# Nanobody substitutions against TIS1421-transposase protein A

The target is TIS1421-transposase protein A from the Burkholderia cepacia complex.

Target sequence: MYISDQVWSAITDYFDQAHARHRGRGRPRVSRRAVLSGIVSVLLEDMPWGDLPTRQFKVSGNTCWRQFREWVQTGTWSEIVDVLKAAWSQYGRIQWATLLTQAATKRIERMEARRPRQEK

Starting nanobody, numbered sequentially along the chain: QVQLVESGGALVQPGGSLRLSCAASGFTGRIIIARWYRQAPGKEREWVAGMISRVSDTSYEDSVKGRFTISRDDARNTVYLQMNSLKPEDTAVYYCNVLIRREYWGQGTQVTVSS

This is the structural model for those sequences.
Amino acid sequence: MYISDQVWSAITDYFDQAHARHRGRGRPRVSRRAVLSGIVSVLLEDMPWGDLPTRQFKVSGNTCWRQFREWVQTGTWSEIVDVLKAAWSQYGRIQWATLLTQAATKRIERMEARRPRQEK
Amino acid sequence: QVQLVESGGALVQPGGSLRLSCAASGFTGRIIIARWYRQAPGKEREWVAGMISRVSDTSYEDSVKGRFTISRDDARNTVYLQMNSLKPEDTAVYYCNVLIRREYWGQGTQVTVSS
Repeated sequence: MYISDQVWSAITDYFDQAHARHRGRGRPRVSRRAVLSGIVSVLLEDMPWGDLPTRQFKVSGNTCWRQFREWVQTGTWSEIVDVLKAAWSQYGRIQWATLLTQAATKRIERMEARRPRQEK
Repeated sequence: QVQLVESGGALVQPGGSLRLSCAASGFTGRIIIARWYRQAPGKEREWVAGMISRVSDTSYEDSVKGRFTISRDDARNTVYLQMNSLKPEDTAVYYCNVLIRREYWGQGTQVTVSS
């Protein structure tokens, strides 16, 4: 479990402060915590998006992939990673922040170099 | 712009105490995470203490537990590190680090524990 209640509290604080950039969309229908947990699990466990267990995470891999792409494109992902890195460092999980950065970079490079519509 | 002003570093005898301060200004919003790091001569910078502000959750590196306390004053946007029972191995430059929208570092304050 990568996103503890304490880590999530920092992410919530980030979103509360950034509300103006997200205001026009209202509250998401899918839990941001579920989506973030899914994205982080896919990246850190190096799984295909389609392999994310929907029953366990309460969100599909496709939903996680679309939100990841949007957050990367808008610059939100890099801000979220900064929050995760700081929070995980506090609990001796610096290796997770390093691995997450590496994994996300590989996925972003593939998105920019390849056909993004192959993921379902 | 965001500014962090660290203070309180000094020369102190073993067993002594110091309180470090990190005053943050030049931003709107709140500090999401506050941290203290230290760097001893010839060593890599290491995490010492941290606090997730929203829930006031604090954590400490094992060698400082029970001796160091991180705290804050919300009215002054200031983060503190109370250091008690200081040892020669605590000698280092101490850095404040805060996350607001992004990470910011202070310039460091020298703590020297020597007879």

All structures here are computer models, and their effects on binding are predicted, not measured.

## 1. R54N and S59L

Do R54N and S59L improve the binder's complementarity with the target?

Prediction: No, binding is far worse than for the starting design, which remains the baseline. There, R54 in CDR2 forms salt bridges with target D13 and D16 and lies against S9 and T12, while binder S59 rests on target Q90. The mutant has no reliable pose. Short, neutral asparagine cannot replace arginine's reach or charge, a plausible cause, although the bulkier leucine may contribute.

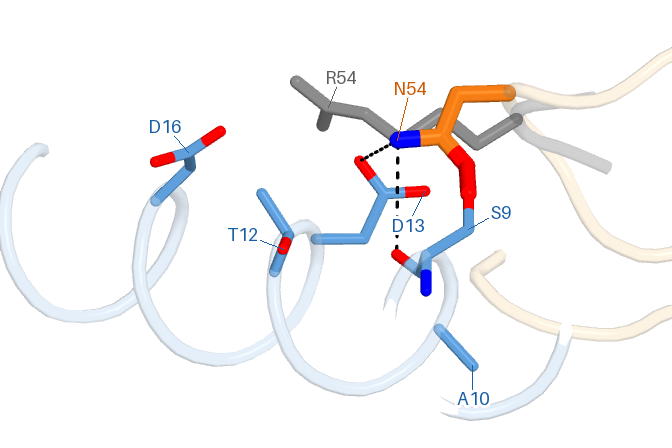
R54N beside target S9, T12, D13 and D16, with the old side chain gray, the new one orange and target residues blue. Only one of the repeated predictions is pictured each time, with dashes for its possible hydrogen bonds; the description keeps to bonds found in a majority of the models.

## 2. G29D and I100L

Could you help me understand how G29D and I100L affect recognition of the target?

Prediction: Recognition suffers, so neither is kept. In the baseline, G29 in CDR1 only grazes target Q17, and I100 in CDR3 makes no lasting contact. The mutant cannot be placed with confidence, and such sparse contacts do not explain why. Replacing flexible glycine may disturb the shape of its loop.

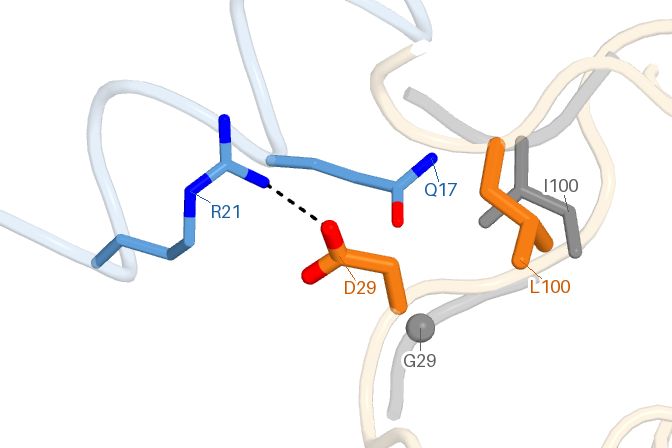
G29D and I100L, shown with target Q17 and R21.

## 3. R30L and G50D

What do R30L and G50D do to binding?

Prediction: They weaken it greatly, and the baseline stands. R30 in CDR1 normally forms a salt bridge with target D13 and a backbone hydrogen bond with Q17, while G50 in CDR2 just brushes target Q90. No dependable pose emerges for the mutant. Leucine gives up the charge pairing, and aspartate adds charge where there was no side chain, so either could be responsible.

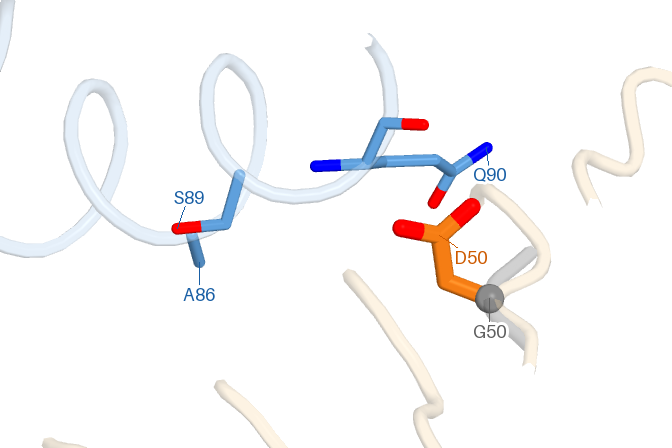
G50D near target A86, S89 and Q90, with the mutant laid onto the baseline's pose.

## 4. G29E and T58N

Could G29E and T58N cost the binder some of its grip?

Prediction: Yes, the grip loosens sharply, and both are dropped. Binder G29 and T58 sit at the fringe of the interface, skimming target Q17 and Q90 respectively, and the mutant's placement is uncertain. An acidic residue at 29 again accompanies a loss, perhaps because the loop needs glycine or the nearby target helix is already acidic. T58N could also matter.

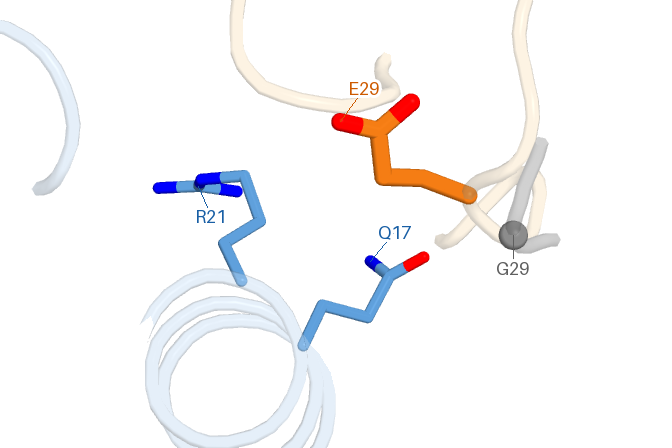
G29E, shown with target Q17 and R21.

## 5. I33R and L99T

If we make I33R and L99T, do we lose predicted affinity?

Prediction: Yes, affinity falls steeply, leaving the baseline unchanged. I33 in CDR1 packs against target A10, A86 and A87, and L99 in CDR3 against target D82 and V83. The mutant finds no convincing pose. A patch of alanines offers nothing to offset arginine's charge, and threonine is smaller and more polar than leucine, so both probably erode nonpolar packing.

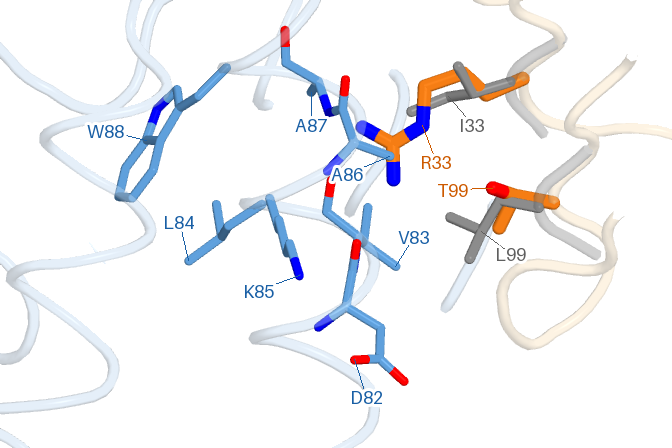
I33R and L99T near target D82, V83, A86 and A87, with the mutant laid onto the baseline's pose.

## 6. A34M and V55S

Sorry to bother you, but are A34M and V55S favourable for binding?

Prediction: Yes, highly favourable, and this mutant becomes the baseline. Position 34 in CDR1 has no stable target contact as either alanine or methionine. In CDR2, V55 lies against target S9, whereas serine hardly reaches it. Elsewhere, binder R30 now packs against target Q17, and binder R54 gains hydrogen bonds to target T12, including its backbone.

The benefit therefore looks indirect. Methionine may support CDR1 from within the fold, or the smaller serine may let R54 settle, but the pair does not separate these possibilities.

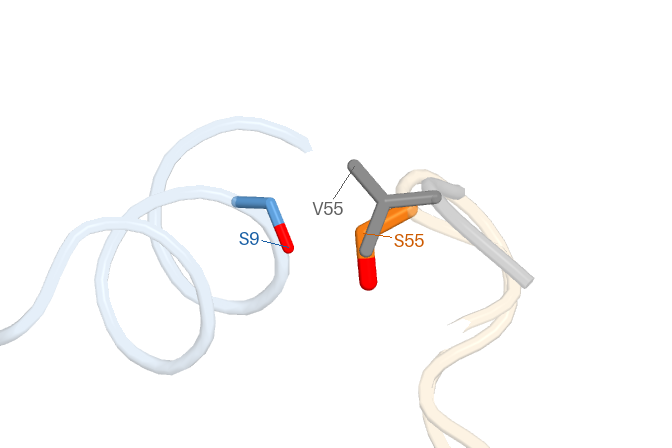
V55S beside target S9.

## 7. I33R and R101L

Do I33R and R101L improve complementarity at the interface?

Prediction: No, binding worsens greatly, and the new baseline holds. R101 in CDR3 lies against target R21, an unfavourable pairing of positive charges that leucine would remove. However, I33R again puts a charge where isoleucine meets target A10, A86 and A87, and again no trustworthy pose results. That makes I33R a suspect, without clearing R101L.

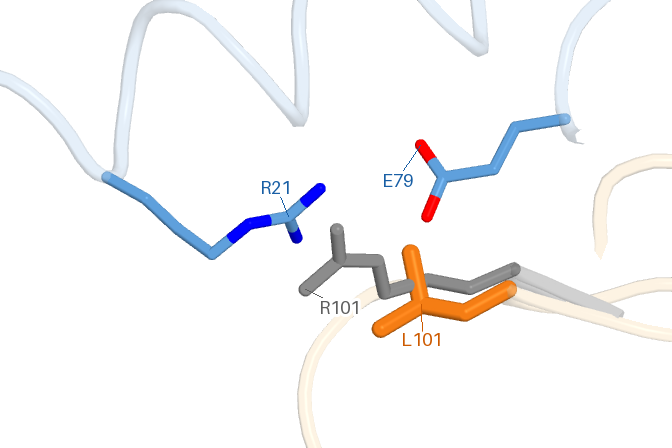
R101L near target R21 and E79, with the mutant laid onto the baseline's pose.

## 8. I33F and S55T

I wonder how I33F and S55T affect recognition of the target?

Prediction: Recognition suffers badly, and neither is carried forward. The mutant has no well-defined pose. Phenylalanine keeps binder position 33 hydrophobic, but its ring may be too large to sit against target A10, A86 and A87. Threonine restores a branched side chain at 55, where serine only lightly touches target S9, and may share the blame.

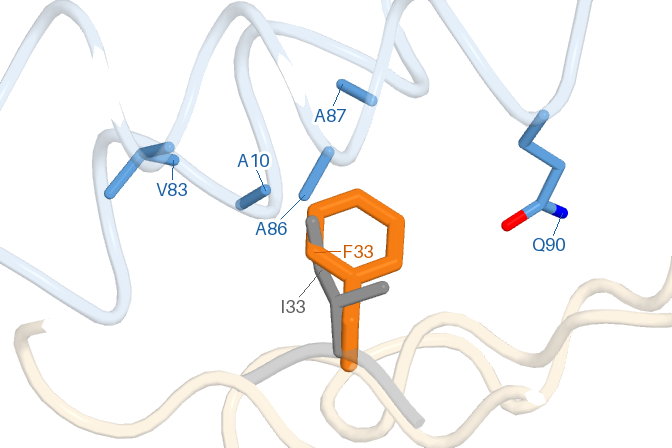
I33F among target A10, V83, A86, A87 and Q90.

## 9. R30D and L99K

What happens to binding with R30D and L99K?

Prediction: It becomes much weaker, so the baseline stays. Binder R30 pairs with target D13 and lies along Q17, and aspartate would turn that attraction into repulsion. Lysine at 99 could in principle pair with target D82, but it sacrifices leucine's branched nonpolar surface against V83. With no reliable pose for the mutant, these explanations remain inferences.

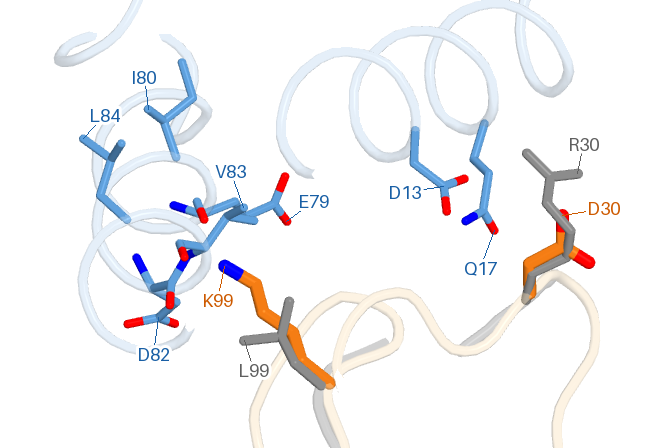
R30D and L99K near target D13, Q17, D82 and V83, with the mutant laid onto the baseline's pose.

## 10. M51R and S53F

Could M51R and S53F loosen the binder's grip?

Prediction: Yes, it loosens greatly, and both are discarded. In CDR2, M51 makes a backbone hydrogen bond with target Q90, and S53 is in marginal contact with target D13. The mutant cannot be positioned reliably. Arginine could make the same backbone bond, so the trouble may lie in accommodating its charge, or the phenylalanine ring, within the loop.

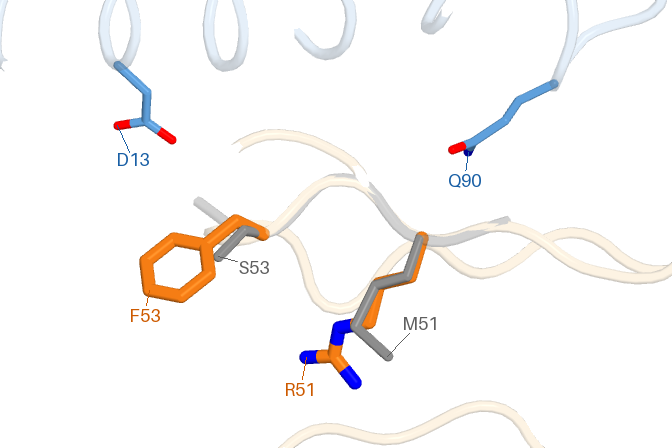
M51R and S53F, shown with target D13 and Q90.

## 11. I32V and R102V

If we make I32V and R102V, is predicted affinity lost?

Prediction: Yes, it falls a long way, and the baseline is retained. I32 in CDR1 packs against target A10, D13 and Y14. Valine, one carbon smaller, keeps A10 and D13 but loses Y14, suggesting that reaching this aromatic residue matters. In CDR3, R102V also removes a faint contact with target D82 and a positive charge near that acid.

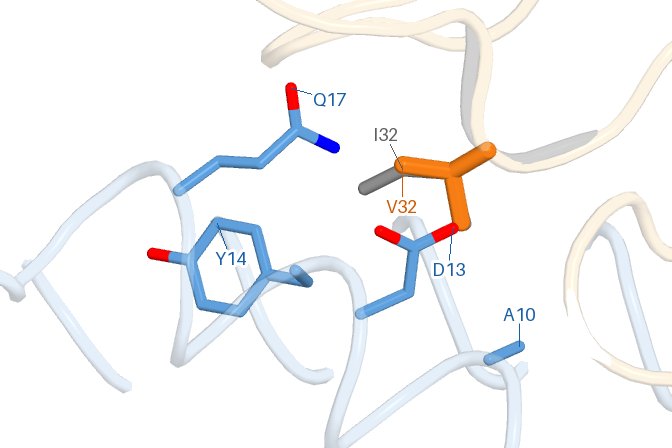
I32V beside target A10, D13, Y14 and Q17.

## 12. G29S and I32M

Could you say whether G29S and I32M are favourable for binding?

Prediction: No, they are strongly unfavourable and are not kept. The mutant yields no credible pose. Methionine is long enough to replace binder I32 against target A10, D13 and Y14, but it is unbranched and more flexible, so shape may matter as well as reach. Serine also removes the glycine at 29, beside target Q17, this time without adding charge.

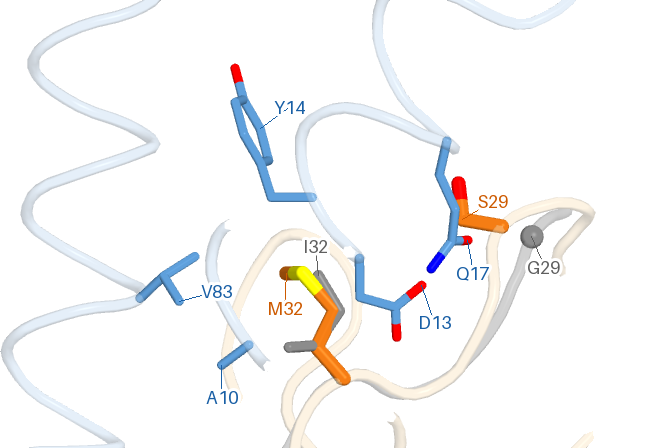
G29S and I32M, shown with target A10, D13, Y14 and Q17.

## 13. S53V and S59G

Do S53V and S59G improve complementarity with the target?

Prediction: Yes, binding improves, and both join the baseline. Each of these CDR2 positions actually touches the target less: valine at 53 loses serine's slight contact with D13, and glycine at 59 only skims Q90, where serine packed against it. Their neighbours gain hydrogen bonds, binder S55 to target S9 and binder D57 to target Q90. The loop may be seating itself better, though neither substitution can be credited alone.

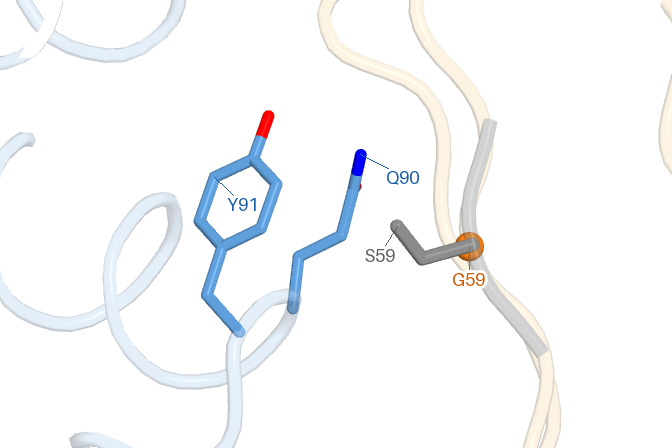
S59G beside target Q90 and Y91.

## 14. I32L and R54V

Can you help me understand the effect of I32L and R54V on recognition?

Prediction: Recognition is far poorer, and the baseline stands. The binder shifts, with L32 now against target E109 and V54 against target M111. Gone are I32's packing on A10, D13 and Y14, and R54's salt bridges to D13 and D16 and hydrogen bond to T12. Binder I33, M51 and I52 also lose contacts with target A10, Q90 and Q6 respectively. Together, the two original residues appear to help hold the binder at its site.

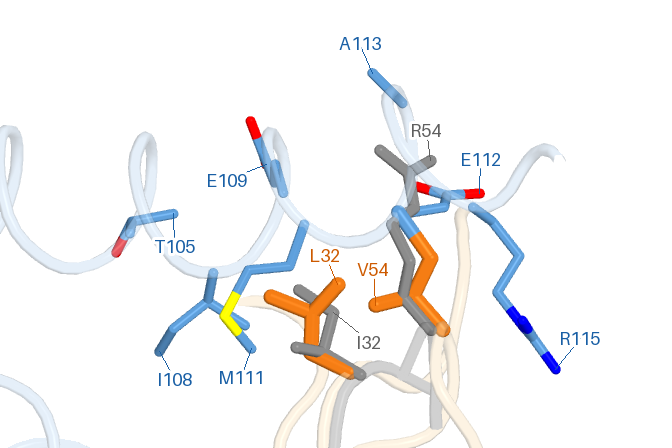
I32L and R54V near target I108, E109, M111 and E112, with the baseline binder laid onto the mutant's pose.

## 15. D57N and G59R

What do D57N and G59R do to binding?

Prediction: Nothing notable; binding holds about steady, and the baseline is not replaced. Asparagine at 57 keeps aspartate's packing on target Q6 and hydrogen bond to Y91, but loses the bonds to Q90. Arginine at 59 steps in, bonding to the Q90 backbone and lying against Q90 and Y91. Meanwhile, binder I52 loses its packing on target Y91, and binder R54 on target S9. Gains and losses seem to cancel.

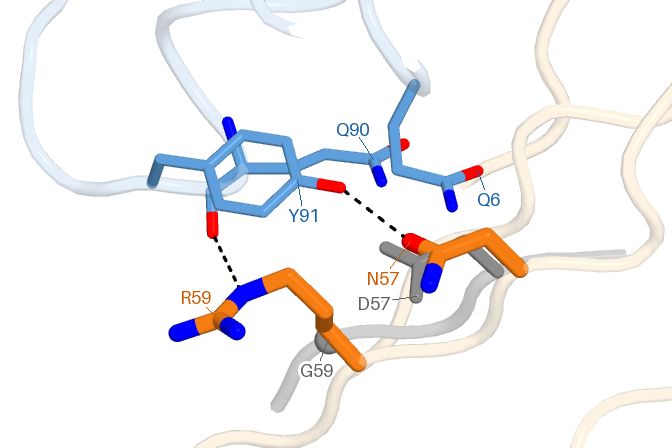
D57N and G59R beside target Q6, Q90 and Y91.

## 16. I33V and G59S

Could I33V and G59S cost the binder some grip?

Prediction: Yes, a great deal, so neither is adopted. Valine at 33 keeps target A86 but no longer reaches A10 or A87. Serine at 59 restores packing on target Q90, while binder R54 loses its packing on target S9. Earlier baselines tolerate S59, so the shortened residue at 33 is the likelier cause, although the reversion may contribute.

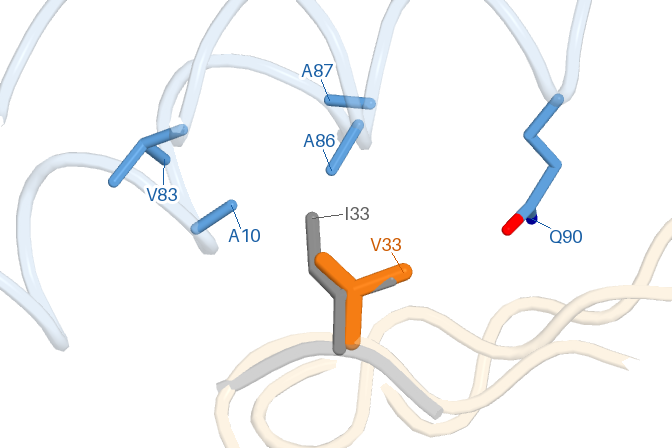
I33V among target A10, V83, A86, A87 and Q90.

## 17. R35K and R101M

If we make R35K and R101M, do we lose predicted affinity?

Prediction: Yes, it drops sharply, and the baseline stays. Binder R35 rests against target A86, and in this baseline binder R101 forms a salt bridge with target E79. Methionine cannot make that bridge, while lysine keeps the charge at 35 but lacks arginine's broad, flat end. The mutant has no dependable pose to show which matters more.

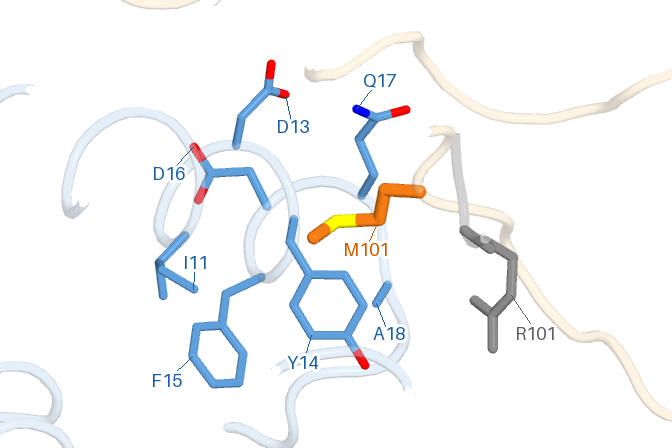
R101M shown with target D13, Y14 and Q17, with the mutant laid onto the baseline's pose.

## 18. I31Y and M51K

Sorry to trouble you, but are I31Y and M51K favourable for binding?

Prediction: No, they are very unfavourable, and both are left out. Tyrosine at 31 in CDR1 grazes target D13 just as isoleucine does, and lysine at 51 keeps the backbone hydrogen bond to target Q90. The contacts do not explain the loss. As with M51R, a positive charge at 51 may unsettle the binder itself.

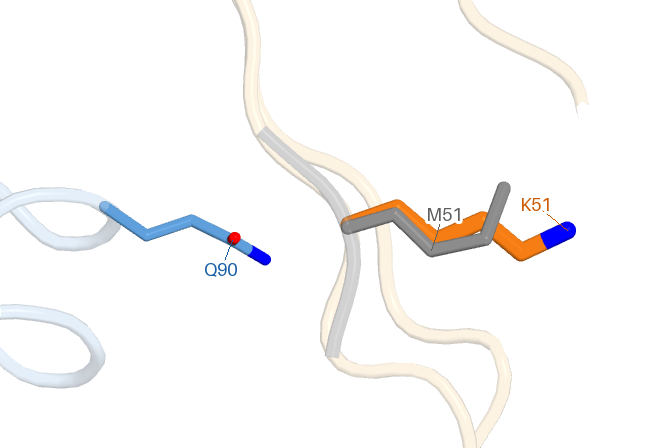
M51K beside target Q90.

## What the target wants from a binder

The best design is mutant 13, carrying A34M, S53V, V55S and S59G. It is predicted to bind far better than the starting nanobody, with moderate confidence in its modelled interface.

Final sequence: QVQLVESGGALVQPGGSLRLSCAASGFTGRIIIMRWYRQAPGKEREWVAGMIVRSSDTGYEDSVKGRFTISRDDARNTVYLQMNSLKPEDTAVYYCNVLIRREYWGQGTQVTVSS

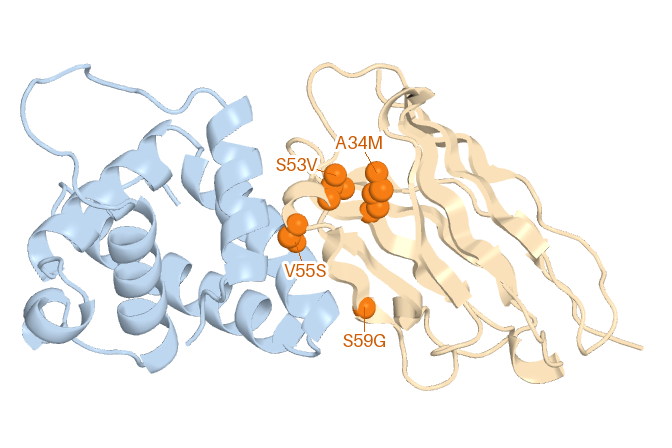
The final complex, with the target pale blue, the binder pale orange and side chains that differ from the start as orange spheres.

The predictions favour a binder that spans two helical stretches of the target, Q6 to Q17 and E79 to Y91, with nonpolar packing flanked by positive charges. They favour isoleucine at binder 32, reaching target Y14, and at 33, covering A10, A86 and A87. Binder I52 and L99 extend the packing to target Y91 and V83. The target's acids suit arginines: R30 for D13, R54 for D13 and D16, and R101 for E79.

Around target Q90 and Y91, the models favour hydrogen bonds from binder D57 and the M51 backbone, with framework W47 against Q90; N57 with R59 does about as well. Small, polar S55 suits target S9. The predicted gains come with substitutions outside the main packing contacts that appear to help existing residues engage.

The predictions argue against resizing or reshaping I32 and I33, removing the paired arginines, adding positive charge at 33 or 51, and replacing G29 or L99. Every mutant carries two substitutions, so these preferences for single positions remain inferences.